# Fitting a helical minibinder to a bacterial lipocalin

A tryptophan sits in a strikingly greasy loop of this target, among a leucine, a proline and phenylalanines, with lysine-bearing strands and loops making up much of the surrounding site. The target is a lipocalin/cytosolic fatty-acid binding domain-containing protein from the Bacteroidota/Chlorobiota group, possibly just one domain of it.

Target sequence: MLLLFITTNVNAQELQPVYSVNLNLYAGTWYEIASFPKRFQKNCEYTTANYTITSKGYMLVENRCTKNKKLFYIKGKAFSKKNSGNAKLKVQFLWPFRTKYWIIDLAQDYSYAVVSHPNKKSLWILSRTSTINEEVYQEILSQLKEKGFDINKLKKTKQI

The starting binder, with 64 residues and three helices: EIKDRLYERFEEIVEDPDDDEFELALELLASIVDLTAEDMEDPEERREFMSEFDEVRRELRRRR

A model of the two together, with the target as the first chain:
């Protein structure tokens, strides 16, 4: 019986990122479909994240949103943790601090991604398009619930 | 030193803001602070970091 590693439970376990991510395919623009909102992000509209690969060992990050009809940008850097298959990133918005950014679900065609902090208190659902098929969205939510996220905390982001 | 970096970040977010832009820029800075603090497992370190931010916020408001 030891074979099972004993995993008991239910999602009380540690969160697992996807096995591997091709950062060349992950780069570019993502629309935020839903998130656990933070202070500023609450009521942000048209929120996007852009990742640009550099030759310096990191991606440039540019997050933008519109709030009260004004456009705001947050710039940063994303670094991949060695031996994580590029699925565990760290994002630096305030040098020298880096915060964990784990890609925990990713479509085979890179049409959507789900990103979280391993403590499960930050969550983003991202899409290459400003909308996402509802059936796909519901499947993403079902997987998140199985992973122990409180999906009732998600707020859909207004996009175009 | 943390405070200096927070001032620099604020200046990157907004230049010559009106009152509404100023408050939104402070909220944005607060969100950066919240995300950064999420990785601070030591409660004392996290409290000091948040205290530094509170000081920066108060000083930015005072200079208005």

Every structure here is computed, and the effect of each substitution is deduced from a prediction rather than measured. Each candidate is built from, and compared with, the best design so far, called the reference.

## Along the second helix

Does the L35A, D39S candidate still hold the target as well as before? No, it is predicted to hold less well. Binder Leu35 lies against target Phe93 and Trp124, whereas alanine finds no lasting partner. Binder Asp39 forms a salt bridge with target Lys100 and hydrogen bonds to its backbone and to His117, whereas serine keeps only the contact with Thr99. Either loss could matter.

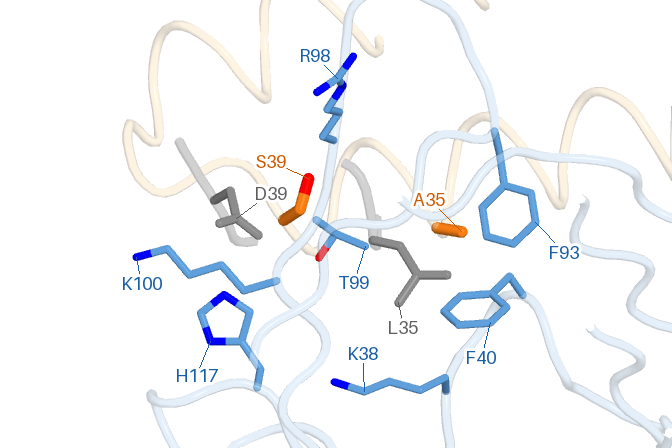
L35A and D39S near target Phe93, Lys100 and His117, with old side chains gray, new ones orange and target residues blue. Here and below, any dashes link polar atoms that lie close in one sampled model; a bond that most other predictions lack is treated as absent in the text.

Is there any binding penalty from I32L with D39N? Yes, a large predicted one. Binder Ile32 fits against target Ile74 and Phe93. Leucine branches differently, and asparagine removes the charge facing target Lys100, but the candidate cannot be placed reliably, so its contacts are unknown.

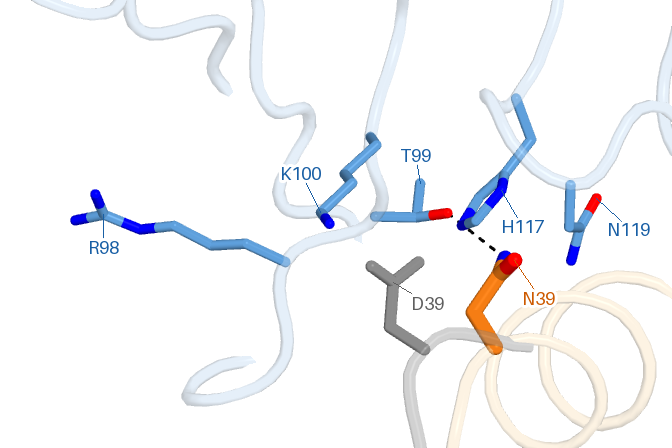
D39N beside target Thr99, Lys100 and His117.

Is the effect of S31A on affinity positive, negative or null? Negative, by prediction. Binder Ser31 hydrogen bonds to target Gln41 and the Phe40 backbone. No dependable complex emerges with alanine, but since only a hydroxyl is removed, that group probably helps seat the helix.

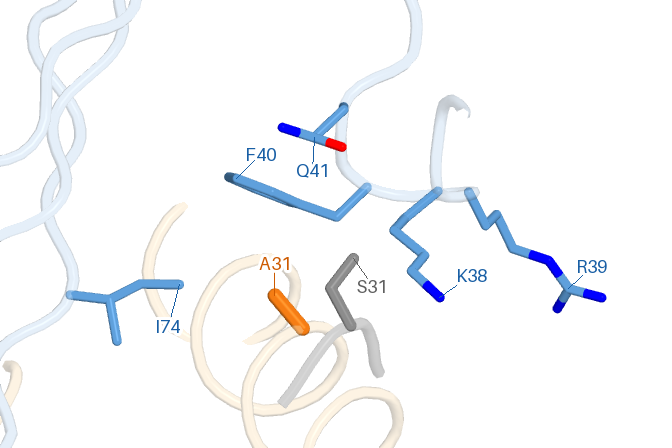
S31A beside target Phe40 and Gln41.

Does L24I make the association less stable? No, the modelled association becomes far more stable, and this candidate becomes the reference. Binder Leu24 touches target Phe40, Lys67, Asn68 and Phe72. Isoleucine keeps just Lys67 and Phe72, while binder Glu21 gains contact with Phe72 and other contacts with target Arg39 and Phe40 drop away. Branching nearer the backbone may let the helix settle better against the strands.

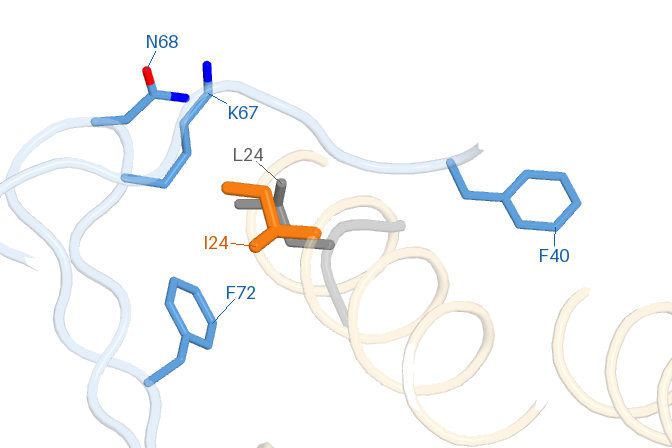
L24I among target Phe40, Lys67, Asn68 and Phe72.

## The flanking helices and the ends of the second

Does the R9I, F49Y candidate hold on more tightly? Seemingly not; its predicted grip loosens greatly. Arg9, in the binder's first helix, hydrogen bonds to the target backbone at Lys75 and Phe93, which isoleucine trades for a nonpolar contact with Leu94. In the third helix, binder Tyr49 meets target Leu94 and Phe97 as phenylalanine does. Suspicion falls on R9I, although it is not tested alone.

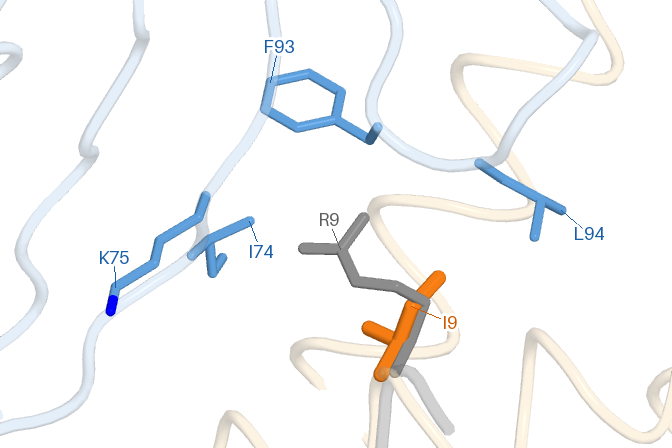
R9I near target Lys75, Phe93 and Leu94.

Is binding lost with L35N and D39W? Yes, predicted binding declines. Binder Asn35 hydrogen bonds to target Thr99 but gives up Phe93 and Trp124, rings better suited to a nonpolar partner. Binder Trp39 reaches target Asn119 but forfeits the polar bonds to Lys100 and His117.

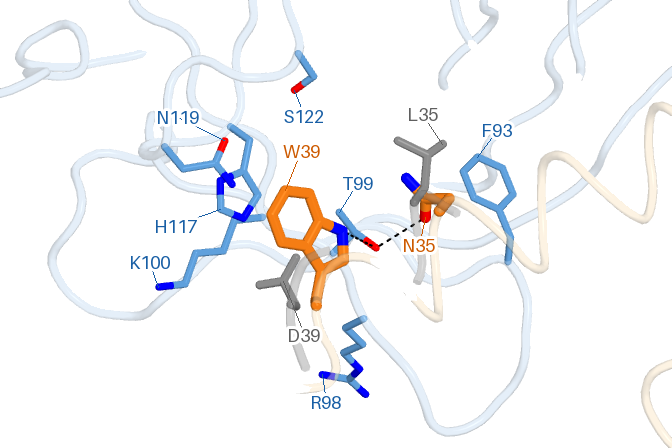
L35N and D39W near target Phe93, Thr99, His117 and Asn119.

With E21V and D39Y, does the binder hold on as well as before? No, it is expected to hold far less well. In the reference, binder Glu21 and Asp39 pair with target Lys70 and Lys100 at opposite ends of the second helix. Removing both charges may unmoor it, though the resulting pose is too uncertain to tell.

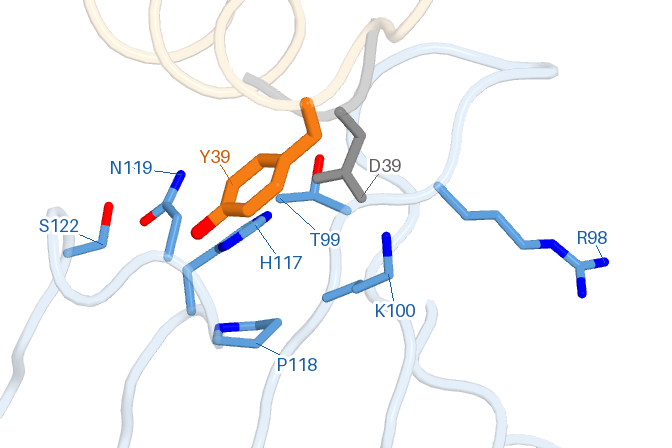
D39Y, overlaid on the reference pose, near target Lys100 and His117.

Do I24W and D39M carry a penalty? Yes, a heavy one in the prediction. The bulky binder Trp24 leaves target Lys67 for Tyr73 and the Leu71 backbone, and binder Glu21 loses its salt bridge to target Lys70. Binder Met39 retains only target Thr99. Charge pairing thus suffers at both ends of the helix.

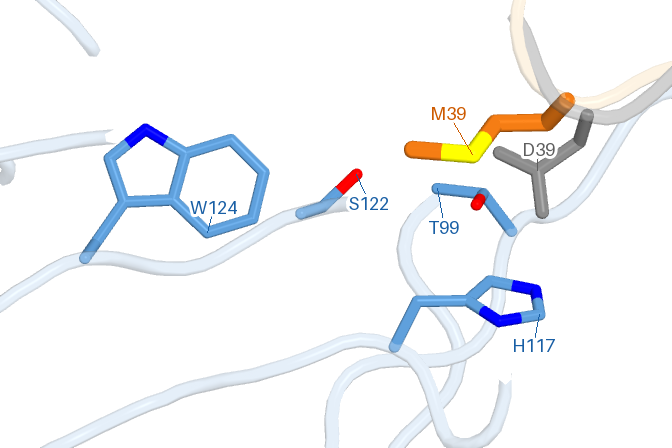
D39M near target Thr99 and His117, with the old binder overlaid on the new pose.

Which way do V14I and E38M move affinity, if at all? The computed effect is negative. In the binder's loop, Ile14 rests on target Phe72, which valine only grazes. Binder Met38 stays against target His117 but loses glutamate's hydrogen bond to Ser122. The added nonpolar contact may not repay that loss.

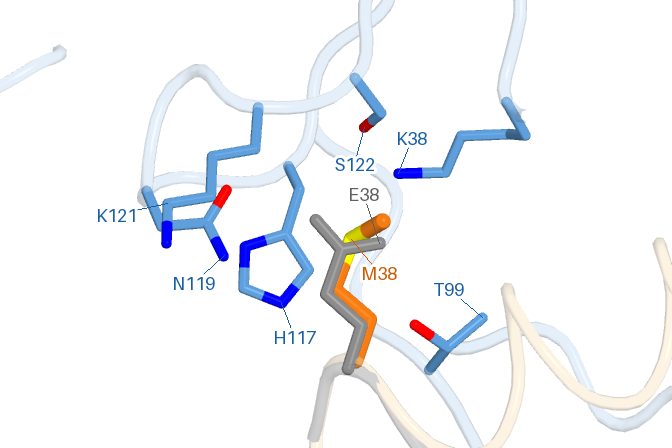
E38M near target Lys38, His117 and Ser122.

Do E27P, L35Y and E38P destabilize the association? Yes, it is predicted to be much less stable, with no trustworthy pose. In the reference, binder Glu27 pairs with target Lys42, and binder Glu38 bonds to target Ser122. Prolines remove those groups and tend to break helices, while tyrosine may crowd the space beside target Phe93 and Trp124.

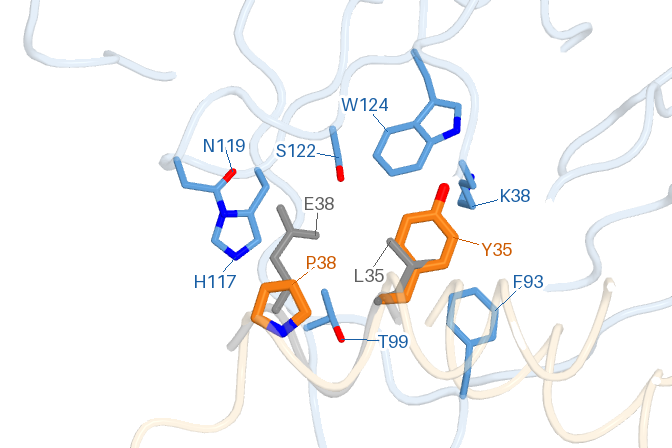
L35Y and E38P, overlaid on the reference pose, near target Phe93, Ser122 and Trp124.

## The first helix and the greasy loop

Does the L6V, I13M candidate grip more tightly? Apparently not; its modelled grip is much looser. Binder Val6 still touches target Leu94, and binder Met13 only brushes the strand around target Tyr73, much as isoleucine does. The contacts do not explain so large a drop.

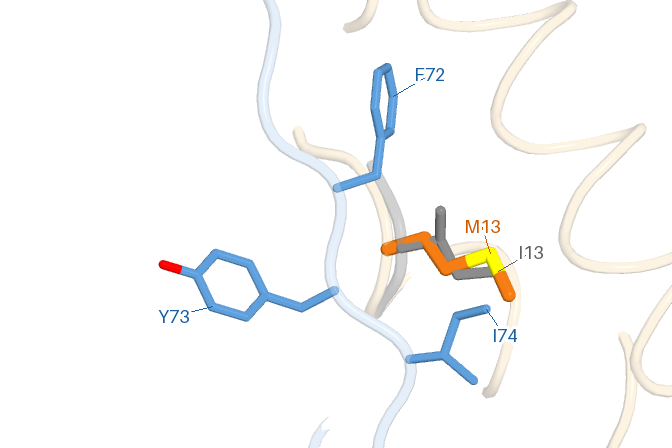
I13M beside target Phe72, Tyr73 and Ile74.

Is binding lost with I2Y, R9E and R57I? Yes, predicted binding falls steeply, and the binder's placement is unresolved. Binder Ile2 normally leans on target Phe97, while binder Arg57 hardly reaches the target. Glutamate cannot donate the hydrogen bonds that binder Arg9 makes to the target backbone, a plausible but unisolated cause.

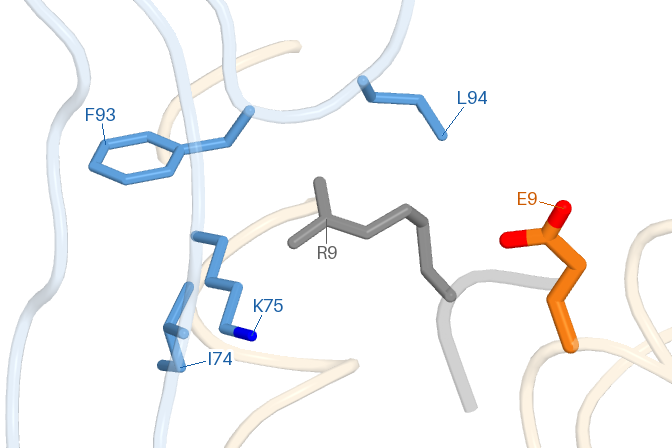
R9E, overlaid on the reference pose, near target Lys75 and Phe93.

## The second helix and its basic neighbours

Does the A30G, D34E candidate hold on as well as the reference? Yes, and it is predicted to hold better, so both substitutions are kept. Binder Asp34 forms a salt bridge with target Arg39; the longer glutamate instead lies along Lys38, Arg39 and Phe40 and bonds to the Arg39 backbone. Binder Gly30 nearly lets go of target Phe40, and binder Ser31 regains its bond to target Gln41. Extra reach and extra room may both help.

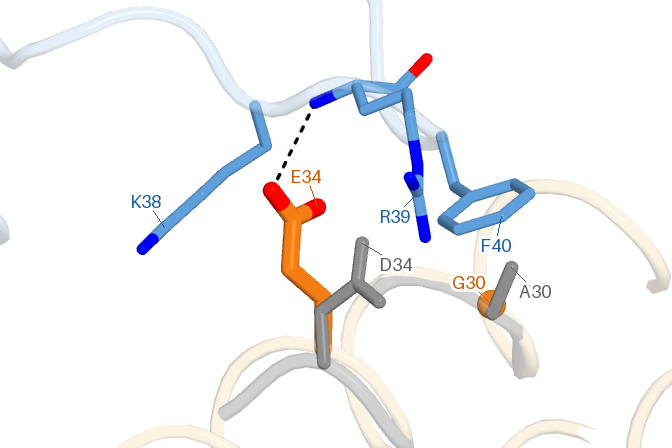
A30G and D34E beside target Lys38, Arg39 and Phe40.

Any penalty from D39S alone? None is predicted, and no bonus either, so the reference stays. Serine again keeps target Thr99 and drops the bonds to Lys100 and His117. Those bonds therefore look dispensable here, which points toward L35A as the trouble in the first candidate, although the background has since changed.

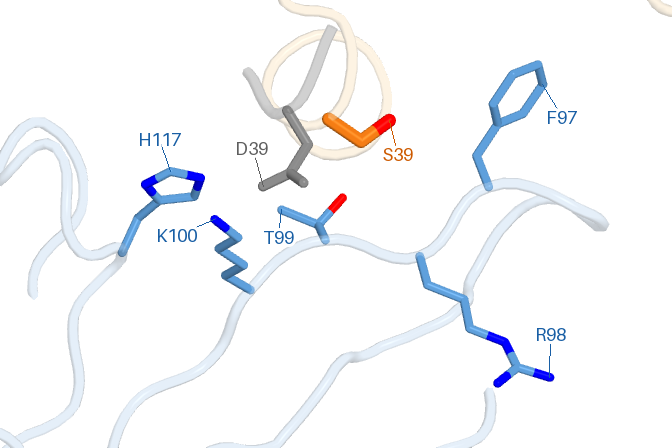
D39S beside target Thr99, Lys100 and His117.

## Across the strands and the greasy loop

Is the combined effect of I2Y, I24F and M40R positive, negative or null? Strongly negative, as computed. Binder Tyr2 meets target Leu94 and Phe97, but binder Arg40 abandons that phenylalanine for the target's Arg98 backbone. Binder Phe24 extends to target Cys44 and Cys65, while binder Glu27 loses its salt bridge, which in this reference is to target Lys67. Bulk at position 24 may again disturb neighbouring contacts.

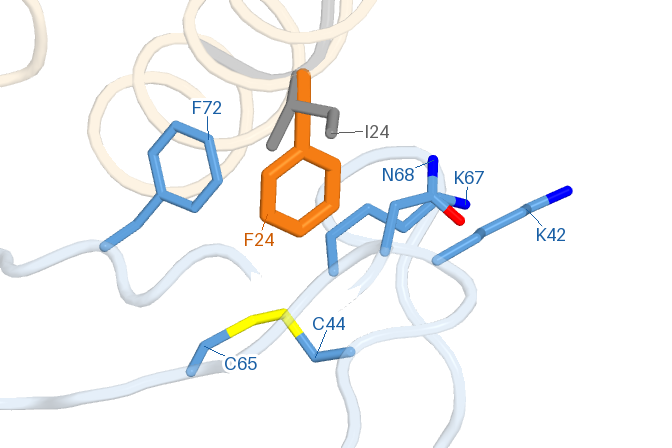
I24F among target Cys44, Cys65, Lys67 and Phe72.

Do L6H and R57N make the association less stable? Yes, far less stable in the prediction. Binder His6 only skims target Leu94, where leucine sits firmly. The binder shifts, its Arg9 loses the backbone bonds, and its Arg5 leaves target Trp95. Binder position 57 makes little contact either way, so a polar histidine facing the greasy loop is the likelier cause.

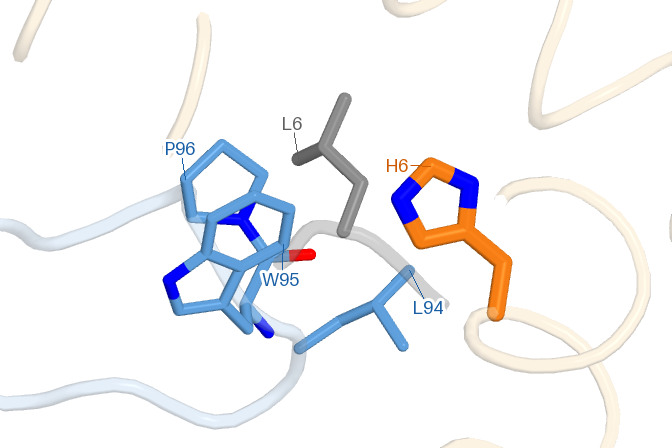
L6H near target Leu94, Trp95 and Pro96, with the old binder overlaid on the new pose.

Do R5W, I13V and L28W tighten the hold? Seemingly not; the computed grip slackens sharply. Binder Trp5 stays on target Trp95, and binder Val13 gains a backbone bond to target Tyr73. Binder Trp28 spreads to target Lys42, Thr47 and Asn63 but loses leucine's contact with Phe72, and the salt bridges from binder Asp18 and Glu27 break. The large ring may gain its contacts by displacing the original fit.

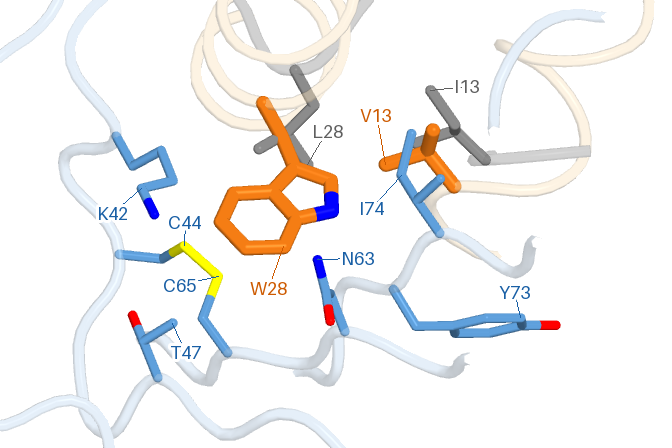
L28W and I13V near target Lys42, Asn63, Tyr73 and Ile74.

Is binding lost with R5L, T36I and E38D? No, predicted binding is gained, and all three are kept. Binder Thr36 touches only target Phe97, whereas isoleucine also meets Leu94 and Thr99. Binder Leu5 largely withdraws from target Trp95, and binder Asp38 keeps just a backbone bond to target Asn119, losing the salt bridge to Lys38. Better nonpolar coverage of the loop is a reasonable explanation, though no substitution can take sole credit.

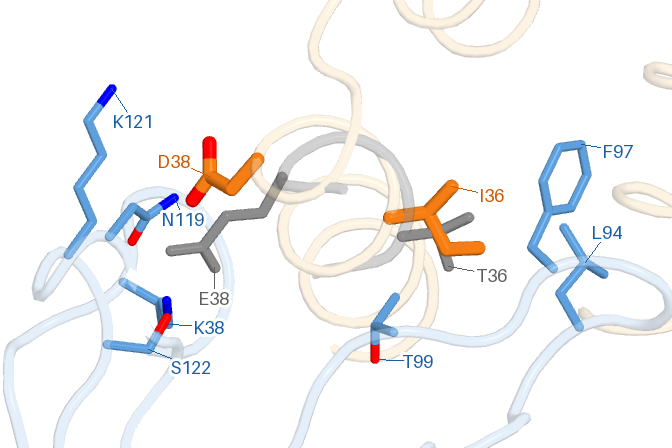
T36I and E38D near target Leu94, Phe97, Thr99 and Asn119.

## The whole interface

The best design carries R5L, L24I, A30G, D34E, T36I and E38D, and is predicted to bind far better than the start.

Its sequence: EIKDLLYERFEEIVEDPDDDEFEIALELLGSIVELIADDMEDPEERREFMSEFDEVRRELRRRR

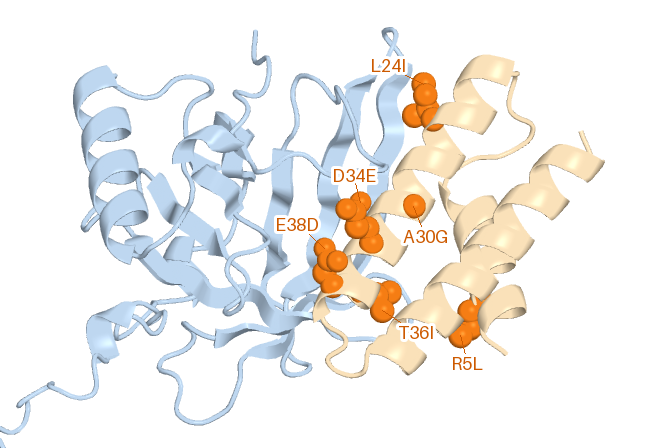
The final complex, with the target pale blue, the binder pale orange and side chains that differ from the start as orange spheres.

The predictions favor a binder whose second helix presents medium-sized aliphatic side chains: Ile24 and Leu28 against target Phe72, Ile32 and Leu35 against target Phe93, and Ile36 against target Leu94 and Phe97. Isoleucine at 24 is the one gain traced to a single substitution. Binder Leu6 and Met40 add nonpolar cover for the greasy loop.

Around that core, they favor a hydroxyl at binder position 31 and, on evidence from combined substitutions, Arg9 and Glu34 bonding to the target backbone, with glycine at 30. Acids at binder positions 18, 21 and 27 complement target Lys70 and Lys67, while binder position 39 tolerates serine.

Candidates with aromatic bulk at binder position 24 or 28, small or polar replacements for Leu6 or Leu35, or prolines in the second helix all fare worse, though always alongside other changes. The predictions favor avoiding these and preserving the fit over simply adding contacts.